Designing a minibinder for a Comamonas HIT domain protein

A cysteine on an accessible strand marks this site on the HIT domain-containing protein of Comamonas sp. BIGb0124. The starting design, a 64-residue minibinder, pairs one of its own strands with that strand and lays its first helix across neighboring loops. Every structure and every effect on binding described here is computed, not measured.

Target sequence: MRTMTPSANPAACKYCTPPSQPRAHDMPFVQGLRCSELFLFPDQTHFGRAVLALDSHHTELFQLSASKLAAFMADVADVAAVIQQISRCDKVNYASYGDVFSHLHMHVVPKHREDFDWGRPFDLESRSPCLLDPTQRDALVARFRDGLSLRLQASASARR

Starting binder: MVKIEIEVTEEQLQAVLRRLARAAHEAKLDARSYLFVDPDGRNFISLELSADNDEELERFRSWL

Folding the sequences together gives this model.
């Protein structure tokens, strides 16, 4: 008798919890994009760190059609550009770790050369977190929304 | 455990956070930070360090 892991089951997936339910996870929602939902990561040690979750329960990149994969990576690129504007980071790191939460998601993490972990992977779960109060959290959400809005306006103008 | 509260400007906030995180890391201390805004709109960092004695705290300060 075989049981599915919680992360492989959509009903148990924290990213698939309907919006009508209170707090499927503790990451503040920012907005929807082409095919993903953008959240702030609660620990802001790398200030501006965010998570993009695919808008459907797929668990591997190779399960996506070419067009959906391109749209997802375009979402990642747009978010990374906004993170760079917010943080003035030297580099952006990207990682997807599906071992525990299999629903496709991407950590997008700004790094500065003076960071204690420059040249090494960022910690997925830090022992030394930096948390935001509601005012700081809402301000950061607003900065993301504004930055994404400006990019969409710029893209529409460039297409003309 | 030591608690420190630091007022910062919006311009200083990110750089001060990175400096505190680096100092804690180099001093081999755990740190928990909380960014908050007081009723007057001033930004603060509340920092909790796992320092248990003056030597550990002074080591942290030496990396600031």
């Amino acid at each position: 008798m075989r049981t599915m892991t919680p992360s492989a089951n959509p009903a148990a997936c924290k990213y698939c919890t309907p919006p009508s339910q209170p707090r499927a996870h503790d990451m503040p929602f920012v907005q929807g994009l082409r095919c993903s939902e953008l959240f702030l990561f609660p620990d802001q040690t790398h200030f501006g760190r965010a998570v993009l979750a695919l808008d459907s329960h797929h668990t591997e990149l190779f399960q996506l059609s070419a067009s959906k994969l391109a749209a997802f990576m375009a979402d990642v690129a747009d978010v990374a550009a906004v993170i760079q504007q917010i943080s003035r980071c030297d580099k952006v790191n990207y990682a997807s770790y599906g071992d525990v939460f299999s629903h496709l998601h991407m950590h997008v993490v700004p790094k500065h050369r003076e960071d204690f972990d420059w040249g090494r992977p960022f910690d997925l779960e830090s022992r030394s977190p930096c948390l935001l109060d509601p005012t700081q959290r809402d301000a950061l959400v607003a900065r993301f929304r504004d930055g994404l809005s400006l990019r969409l306006q710029a893209s529409a103008s460039a297409r003309r | 455990m030591v608690k420190i509260e630091i007022e910062v400007t919006e311009e200083q906030l990110q750089a001060v956070l990175r400096r505190l995180a680096r100092a804690a890391h180099e001093a081999k201390l755990d740190a928990r930070s909380y960014l908050f805004v007081d009723p007057d709109g001033r930004n603060f960092i509340s920092l909790e360090l796992s320092a248990d004695n003056d030597e550990e705290l002074e080591r942290f300060r030496s990396w600031l």

Each mutant is built on the best design so far, the incumbent, and compared with it. Mutated residues belong to the binder, and the partners they touch belong to the target.

1. What do L13S and S33D do? Helix residue Leu13 grazes Phe47 and Gln136, while strand residue Ser33 pairs its backbone with Pro129 and Leu131 and rests on Cys130. Predicted affinity decreases. The binder shifts pose and neither new residue keeps a steady contact, perhaps because aspartate suits a packed strand poorly.

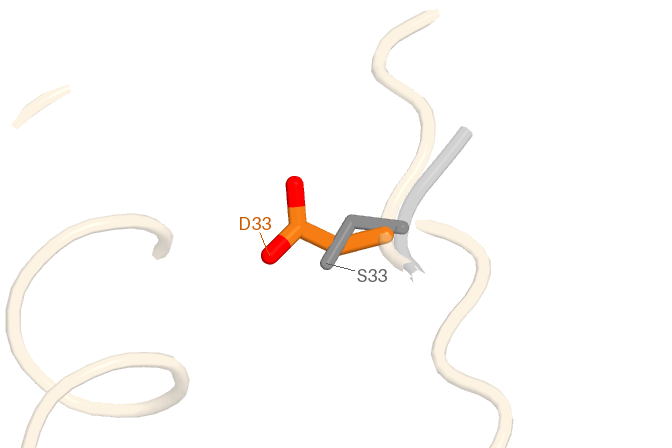
S33D, with the old binder laid onto the new pose and no target residue near enough to draw; close-ups show old side chains gray, new ones orange and target residues blue. Each close-up shows one of several predicted models, with close polar atoms joined by dashes; the description keeps to bonds found in a majority of the models.

2. How do H25M and A31I fare? His25, on the helix, leans on Phe116, and the backbone of strand residue Ala31 hydrogen-bonds to Ser128. The pair is expected to hurt badly. No reliable pose emerges, so contacts cannot show which mutation is responsible.

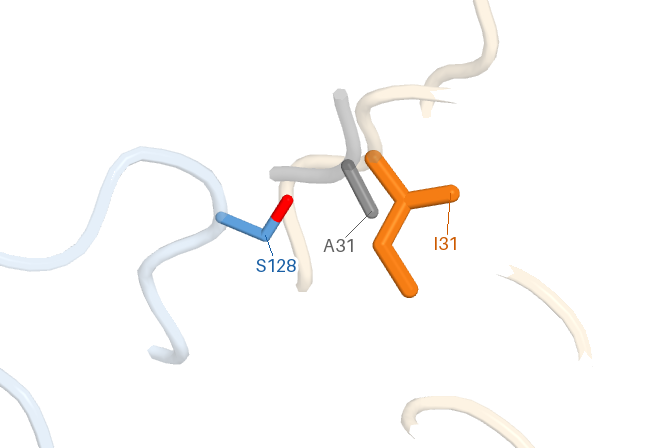
A31I beside the target's Ser128.

3. What about R22K, H25F and S33T? Arg22 and His25 both lie against Phe116, and Ser33 pairs with the target strand over Cys130. The mutant is predicted to weaken binding. All three replacements keep those contacts, leaving the loss unexplained.

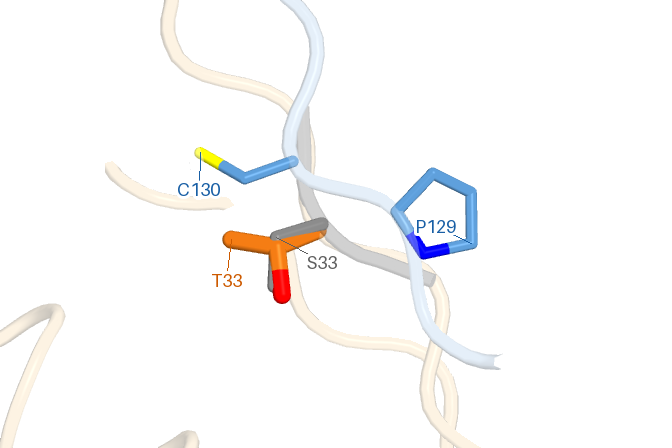
S33T with the target's Pro129 and Cys130.

4. What follows from L17M and H25N? From the helix, Leu17 touches Cys130 and His25 touches Phe116. Predicted affinity is much lower. Met17 adds Phe47 and Asn25 still meets Phe116, so no lost contact explains it, though asparagine may cover an aromatic ring less well than histidine.

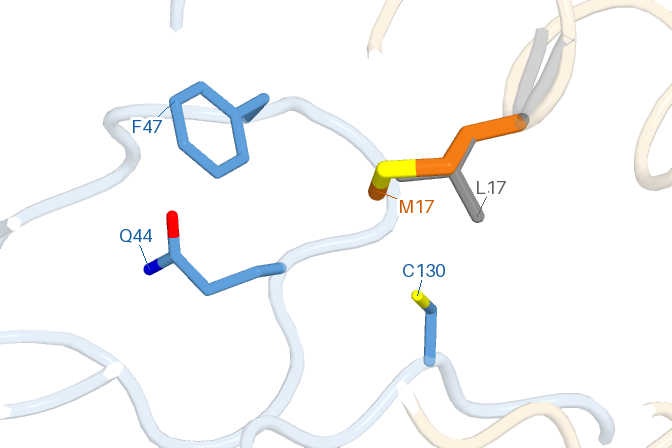
L17M among the target's Gln44, Phe47 and Cys130.

5. How does the interface take L35M and N43F? Leu35 pairs with Leu131 and Asp133 and lies on Leu132; Asn43, on the next binder strand, hydrogen-bonds to Gln136. The combination is predicted to be deleterious. Met35 keeps its contacts and reaches Gln136, but Phe43 only brushes that residue, and its missing hydrogen bond is a plausible cause. The binder also loses Gln14's bond to the Ile86 backbone and Val37's contact with Thr135.

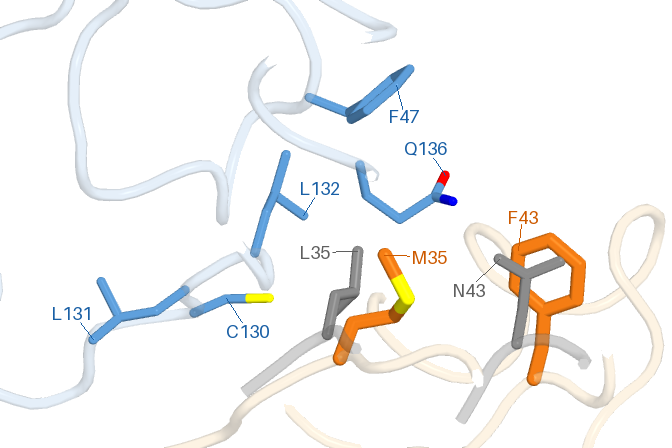
L35M and N43F near the target's Leu132 and Gln136.

6. What happens with A21V and H25Y? Ala21 and His25, a helical turn apart, both meet Phe116. The mutant is predicted to be neutral, and the incumbent stays. Both contacts survive and Tyr25 hydrogen-bonds to Arg120, a gain possibly offset by the binder's Gln14 losing its bond to Ile86.

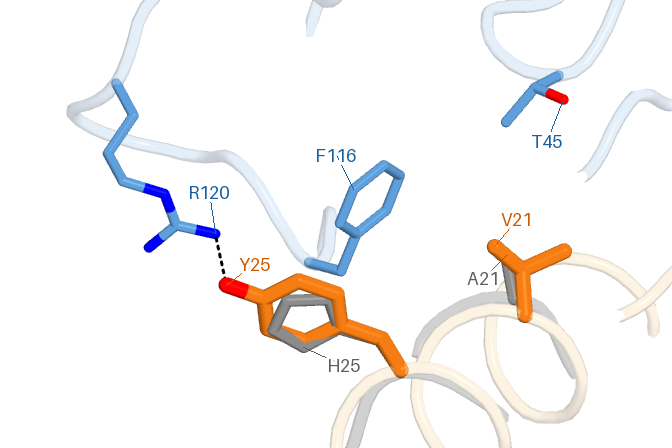
H25Y and A21V around the target's Phe116 and Arg120.

7. And S33V with V37H? Ser33 pairs with Pro129 and Leu131; further along the strand, Val37 bonds through its backbone to Asp133 and touches Thr135 and Gln136. Predicted affinity decreases sharply. The complex has no dependable pose, so it is only a guess that the strand pairing is disturbed.

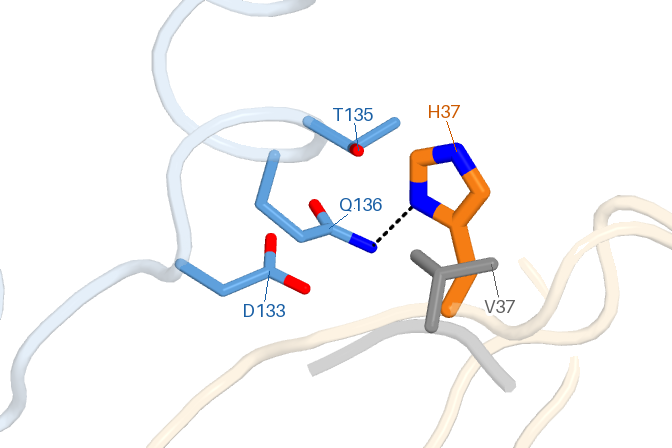
V37H near the target's Asp133, Thr135 and Gln136.

8. What comes of E10Q and S33T? Glu10, early in the helix, has no steady partner, and Ser33 sits on Cys130 in the paired strand. The mutant is predicted to strengthen binding and becomes the incumbent. Gln10 grazes Gln136 and Arg143, while Thr33 keeps serine's contacts. Threonine's preference for strands may contribute, although it also appeared in the unfavorable mutant 3.

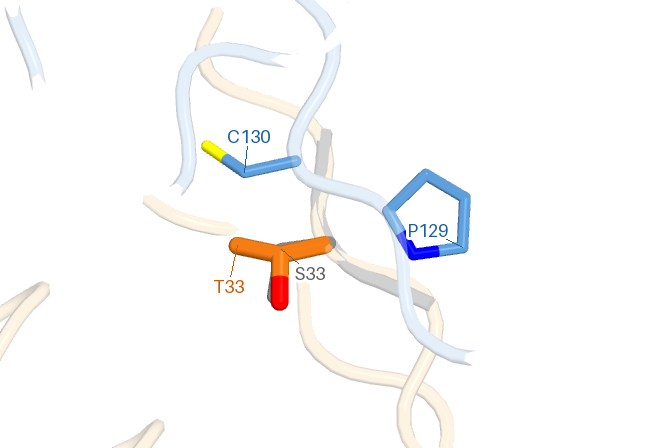
S33T against the target's Pro129 and Cys130.

9. What is the effect of A31I and L35Y? Ala31 bonds to Ser128, and in this incumbent Leu35 nestles among Phe47, Cys130 and Leu132. Predicted affinity falls steeply. Ile31 keeps its backbone bond. Tyr35 hydrogen-bonds to Gln136 but leaves Phe47 and Cys130, while the binder's Asn43 loses Gln136 and its Val37 loses Thr135. Tyrosine may be too large here, but A31I, shared with mutant 2, is also suspect.

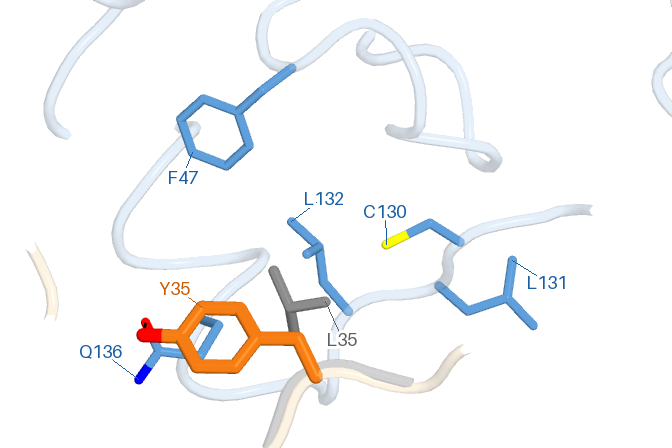
L35Y with the target's Phe47, Cys130, Leu132 and Gln136.

10. How does the helix respond to Q10N, L17G and A21M? Gln10 grazes Gln136 and Arg143, Leu17 covers Phe47 and Cys130, and Ala21 meets Phe116. The trio is predicted to be strongly deleterious. Asn10 and Gly17 hold no steady contacts, and Met21 trades Phe116 for Ser128. Lost packing and glycine's tendency to loosen helices probably both matter.

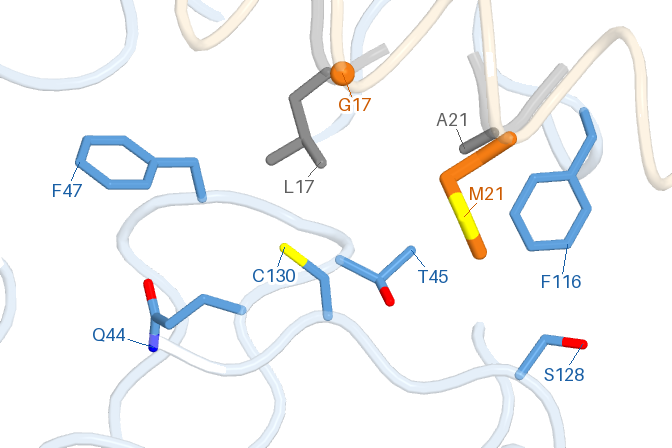
A21M and L17G with the target's Phe47, Phe116, Ser128 and Cys130.

11. Do L13F and L29T make a difference? Leu13 rests on Phe47, and loop residue Leu29 skims Ser128. They are expected to hurt considerably. Both contacts persist and the binder's Arg22 gains Phe116, so the interface offers no explanation; the binder's own packing might suffer.

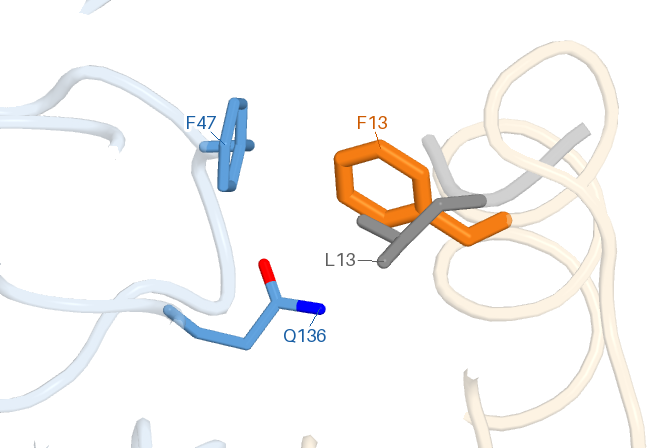
L13F near the target's Phe47 and Gln136.

12. Where do R22L and Y34L lead? Arg22 now hydrogen-bonds to the Glu114 backbone, and strand residue Tyr34 lies over Leu131 and Asp133. Predicted affinity is lower. Leu22 settles on Phe116 and Leu34 adds Leu132, but this packing may not replace the lost hydrogen bond or the aromatic ring.

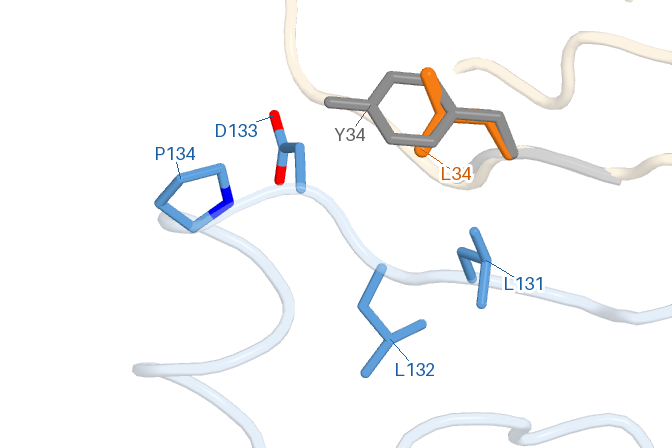
Y34L along the target's Leu131, Leu132 and Asp133.

13. What about D30W and F36Q? Loop residue Asp30 forms a salt bridge with Arg127, and strand residue Phe36 touches Asp133. The pair is predicted to weaken binding. Gln36 keeps its contact, but Trp30 merely leans on Arg127, and the binder's Leu35 swaps Cys130 for Gln136. The broken charge pair is the likeliest cost.

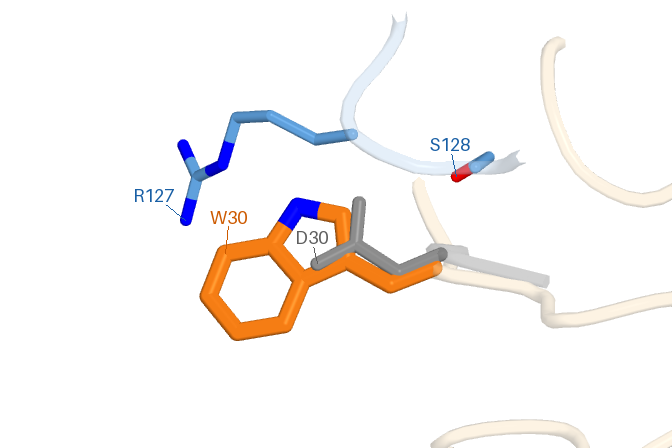
D30W beside the target's Arg127 and Ser128.

14. How do L17N and V37T turn out? Leu17 covers Phe47 and Cys130, while Val37 touches Thr135 and Gln136. Predicted affinity increases, giving a new incumbent. Asn17 only brushes Gln44, Thr45 and Cys130, but Thr37 and the binder's Gln10 now hydrogen-bond to Gln136. Threonine offers valine's shape plus a hydroxyl, which probably suits this polar patch, though neither mutation is tested alone.

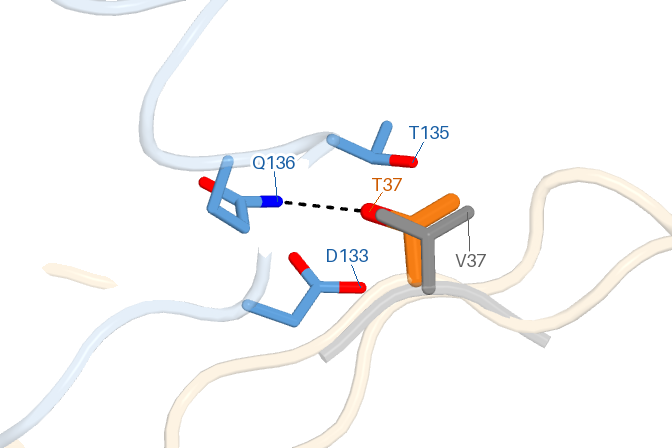
V37T with the target's Asp133, Thr135 and Gln136.

15. What do Q14P, L35M and F36K bring? Gln14 touches Phe47 and bonds to the Ile86 backbone, Leu35 sits among Phe47, Cys130 and Leu132, and Phe36 meets Asp133. The set is expected to help and is carried forward. Pro14 keeps Phe47 without the hydrogen bond, Met35 and Lys36 retain their predecessors' contacts, and the binder's Asn17 settles onto Cys130. Lysine may complement the acidic Asp133, although no salt bridge appears and the credit cannot be divided.

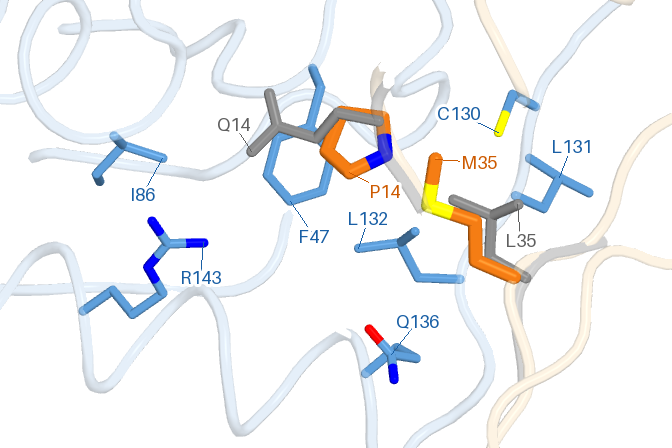
L35M and Q14P near the target's Phe47, Ile86, Cys130 and Leu132.

16. What changes with R22K and W63F? Arg22 bonds to the Glu114 backbone; Trp63, in the second helix, has no steady target contact. Predicted affinity is about the same, so neither is kept. Lys22 makes the same bond and Phe63 stays off the interface, consistent with two conservative swaps.

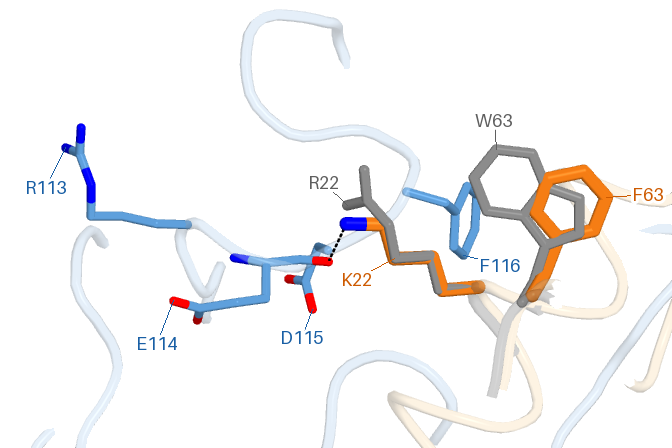
R22K and W63F, with the target's Glu114 and Phe116.

17. What results from P14S, R18S and R32I? Pro14 rests on Phe47, Arg18 lies against and hydrogen-bonds to His112, and strand residue Arg32 touches Pro129. The mutant is predicted to be deleterious. Ser14 keeps Phe47 and bonds to His112, Ser18 bonds to Asp115, and Ile32 keeps Pro129. The binder's Asn17 leaves Cys130 for a bond to the Thr45 backbone. These new bonds may not repay the lost packing.

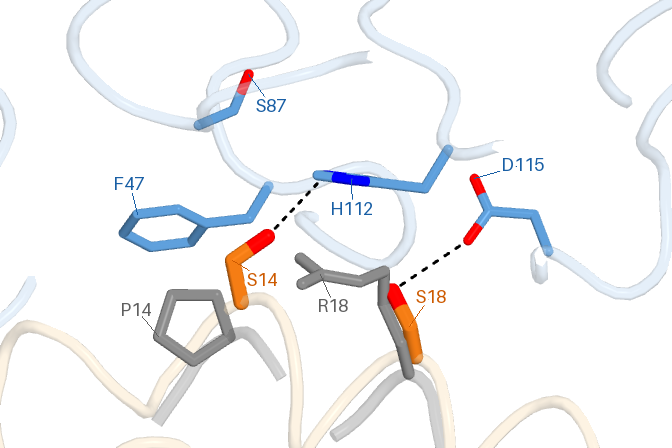
P14S and R18S near the target's Phe47, His112 and Asp115.

18. How about A15R with R22K? Helix residue Ala15 has no steady partner, and Arg22 bonds to Glu114. The pair is predicted to be neutral and is not adopted. Arg15 finds no partner either, and Lys22 only skims Glu114 and Phe116, suggesting that the Glu114 bond contributes little.

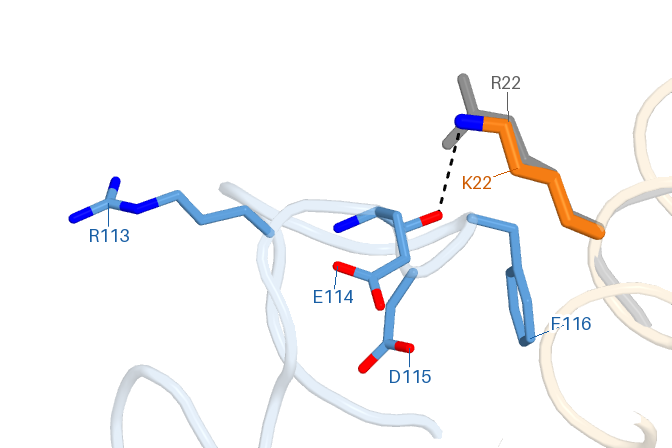
R22K beside the target's Glu114 and Phe116.

19. What do A21R and T33P do? Ala21 meets Phe116, and Thr33 pairs with Pro129 and Leu131 over Cys130. They are predicted to weaken binding greatly. Arg21 adds hydrogen bonds to Thr45, Ser126 and Ser128, but Pro33 loses the Pro129 pairing and the binder's Ala31 loses Ser128. Proline has no backbone NH to donate and probably frays the strand; the bulky arginine may also crowd it.

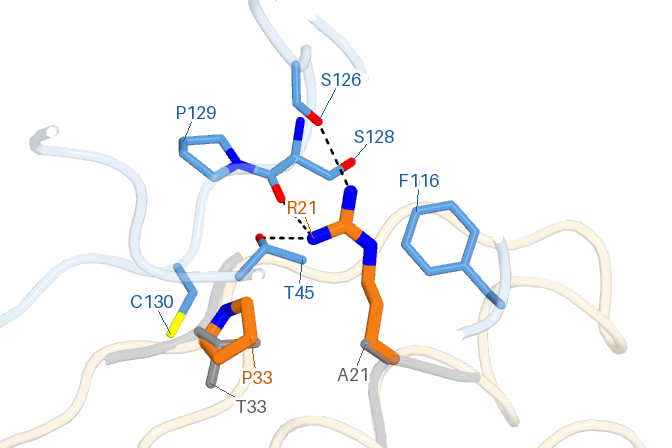
T33P and A21R with the target's Thr45, Phe116, Ser128, Pro129 and Cys130.

The best design is mutant 15, which carries E10Q, Q14P, L17N, S33T, L35M, F36K and V37T. Its modelled interface is confident, and its predicted affinity is much higher than the starting design's.

Final binder: MVKIEIEVTQEQLPAVNRRLARAAHEAKLDARTYMKTDPDGRNFISLELSADNDEELERFRSWL

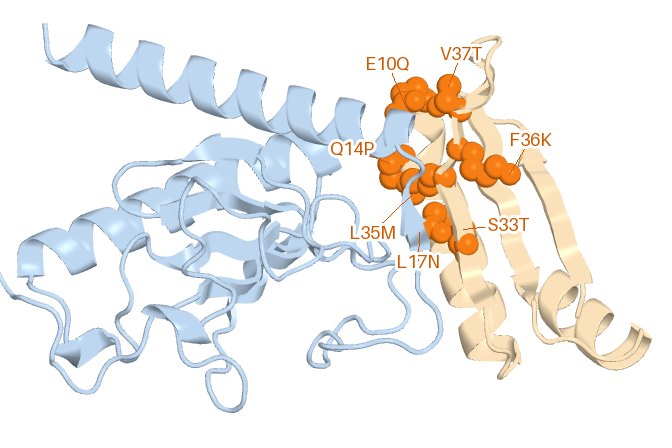
The final complex, with the target pale blue, the binder pale orange and side chains that differ from the start as orange spheres.

What does this target want from a binder? The predictions favor an unbroken strand at binder positions 31 to 37, bonded through its backbone to the target's Ser128, Pro129, Leu131 and Asp133. Along it they favor alanine at 31, threonine at 33 over Cys130, methionine or leucine at 35 among Phe47, Cys130 and Leu132, and lysine at 36 beside Asp133. The target's Gln136 appears to want hydrogen-bonding partners, here the binder's Gln10, Thr37 and Asn43, while its Arg127 suits an acidic residue at 30.

On the binder's helix, the favored arrangement has Pro14 on Phe47, Asn17 on Cys130 and Arg18 on His112, with a small residue at 21 and histidine or tyrosine at 25 against Phe116. Arginine or lysine serves at 22. Because mutations always came in groups, the warnings are tentative: the predictions argue against proline, aspartate or valine at 33, isoleucine at 31, tyrosine at 35, glycine at 17, long side chains at 21, and aromatic rings in place of the polar residues at 30 and 43.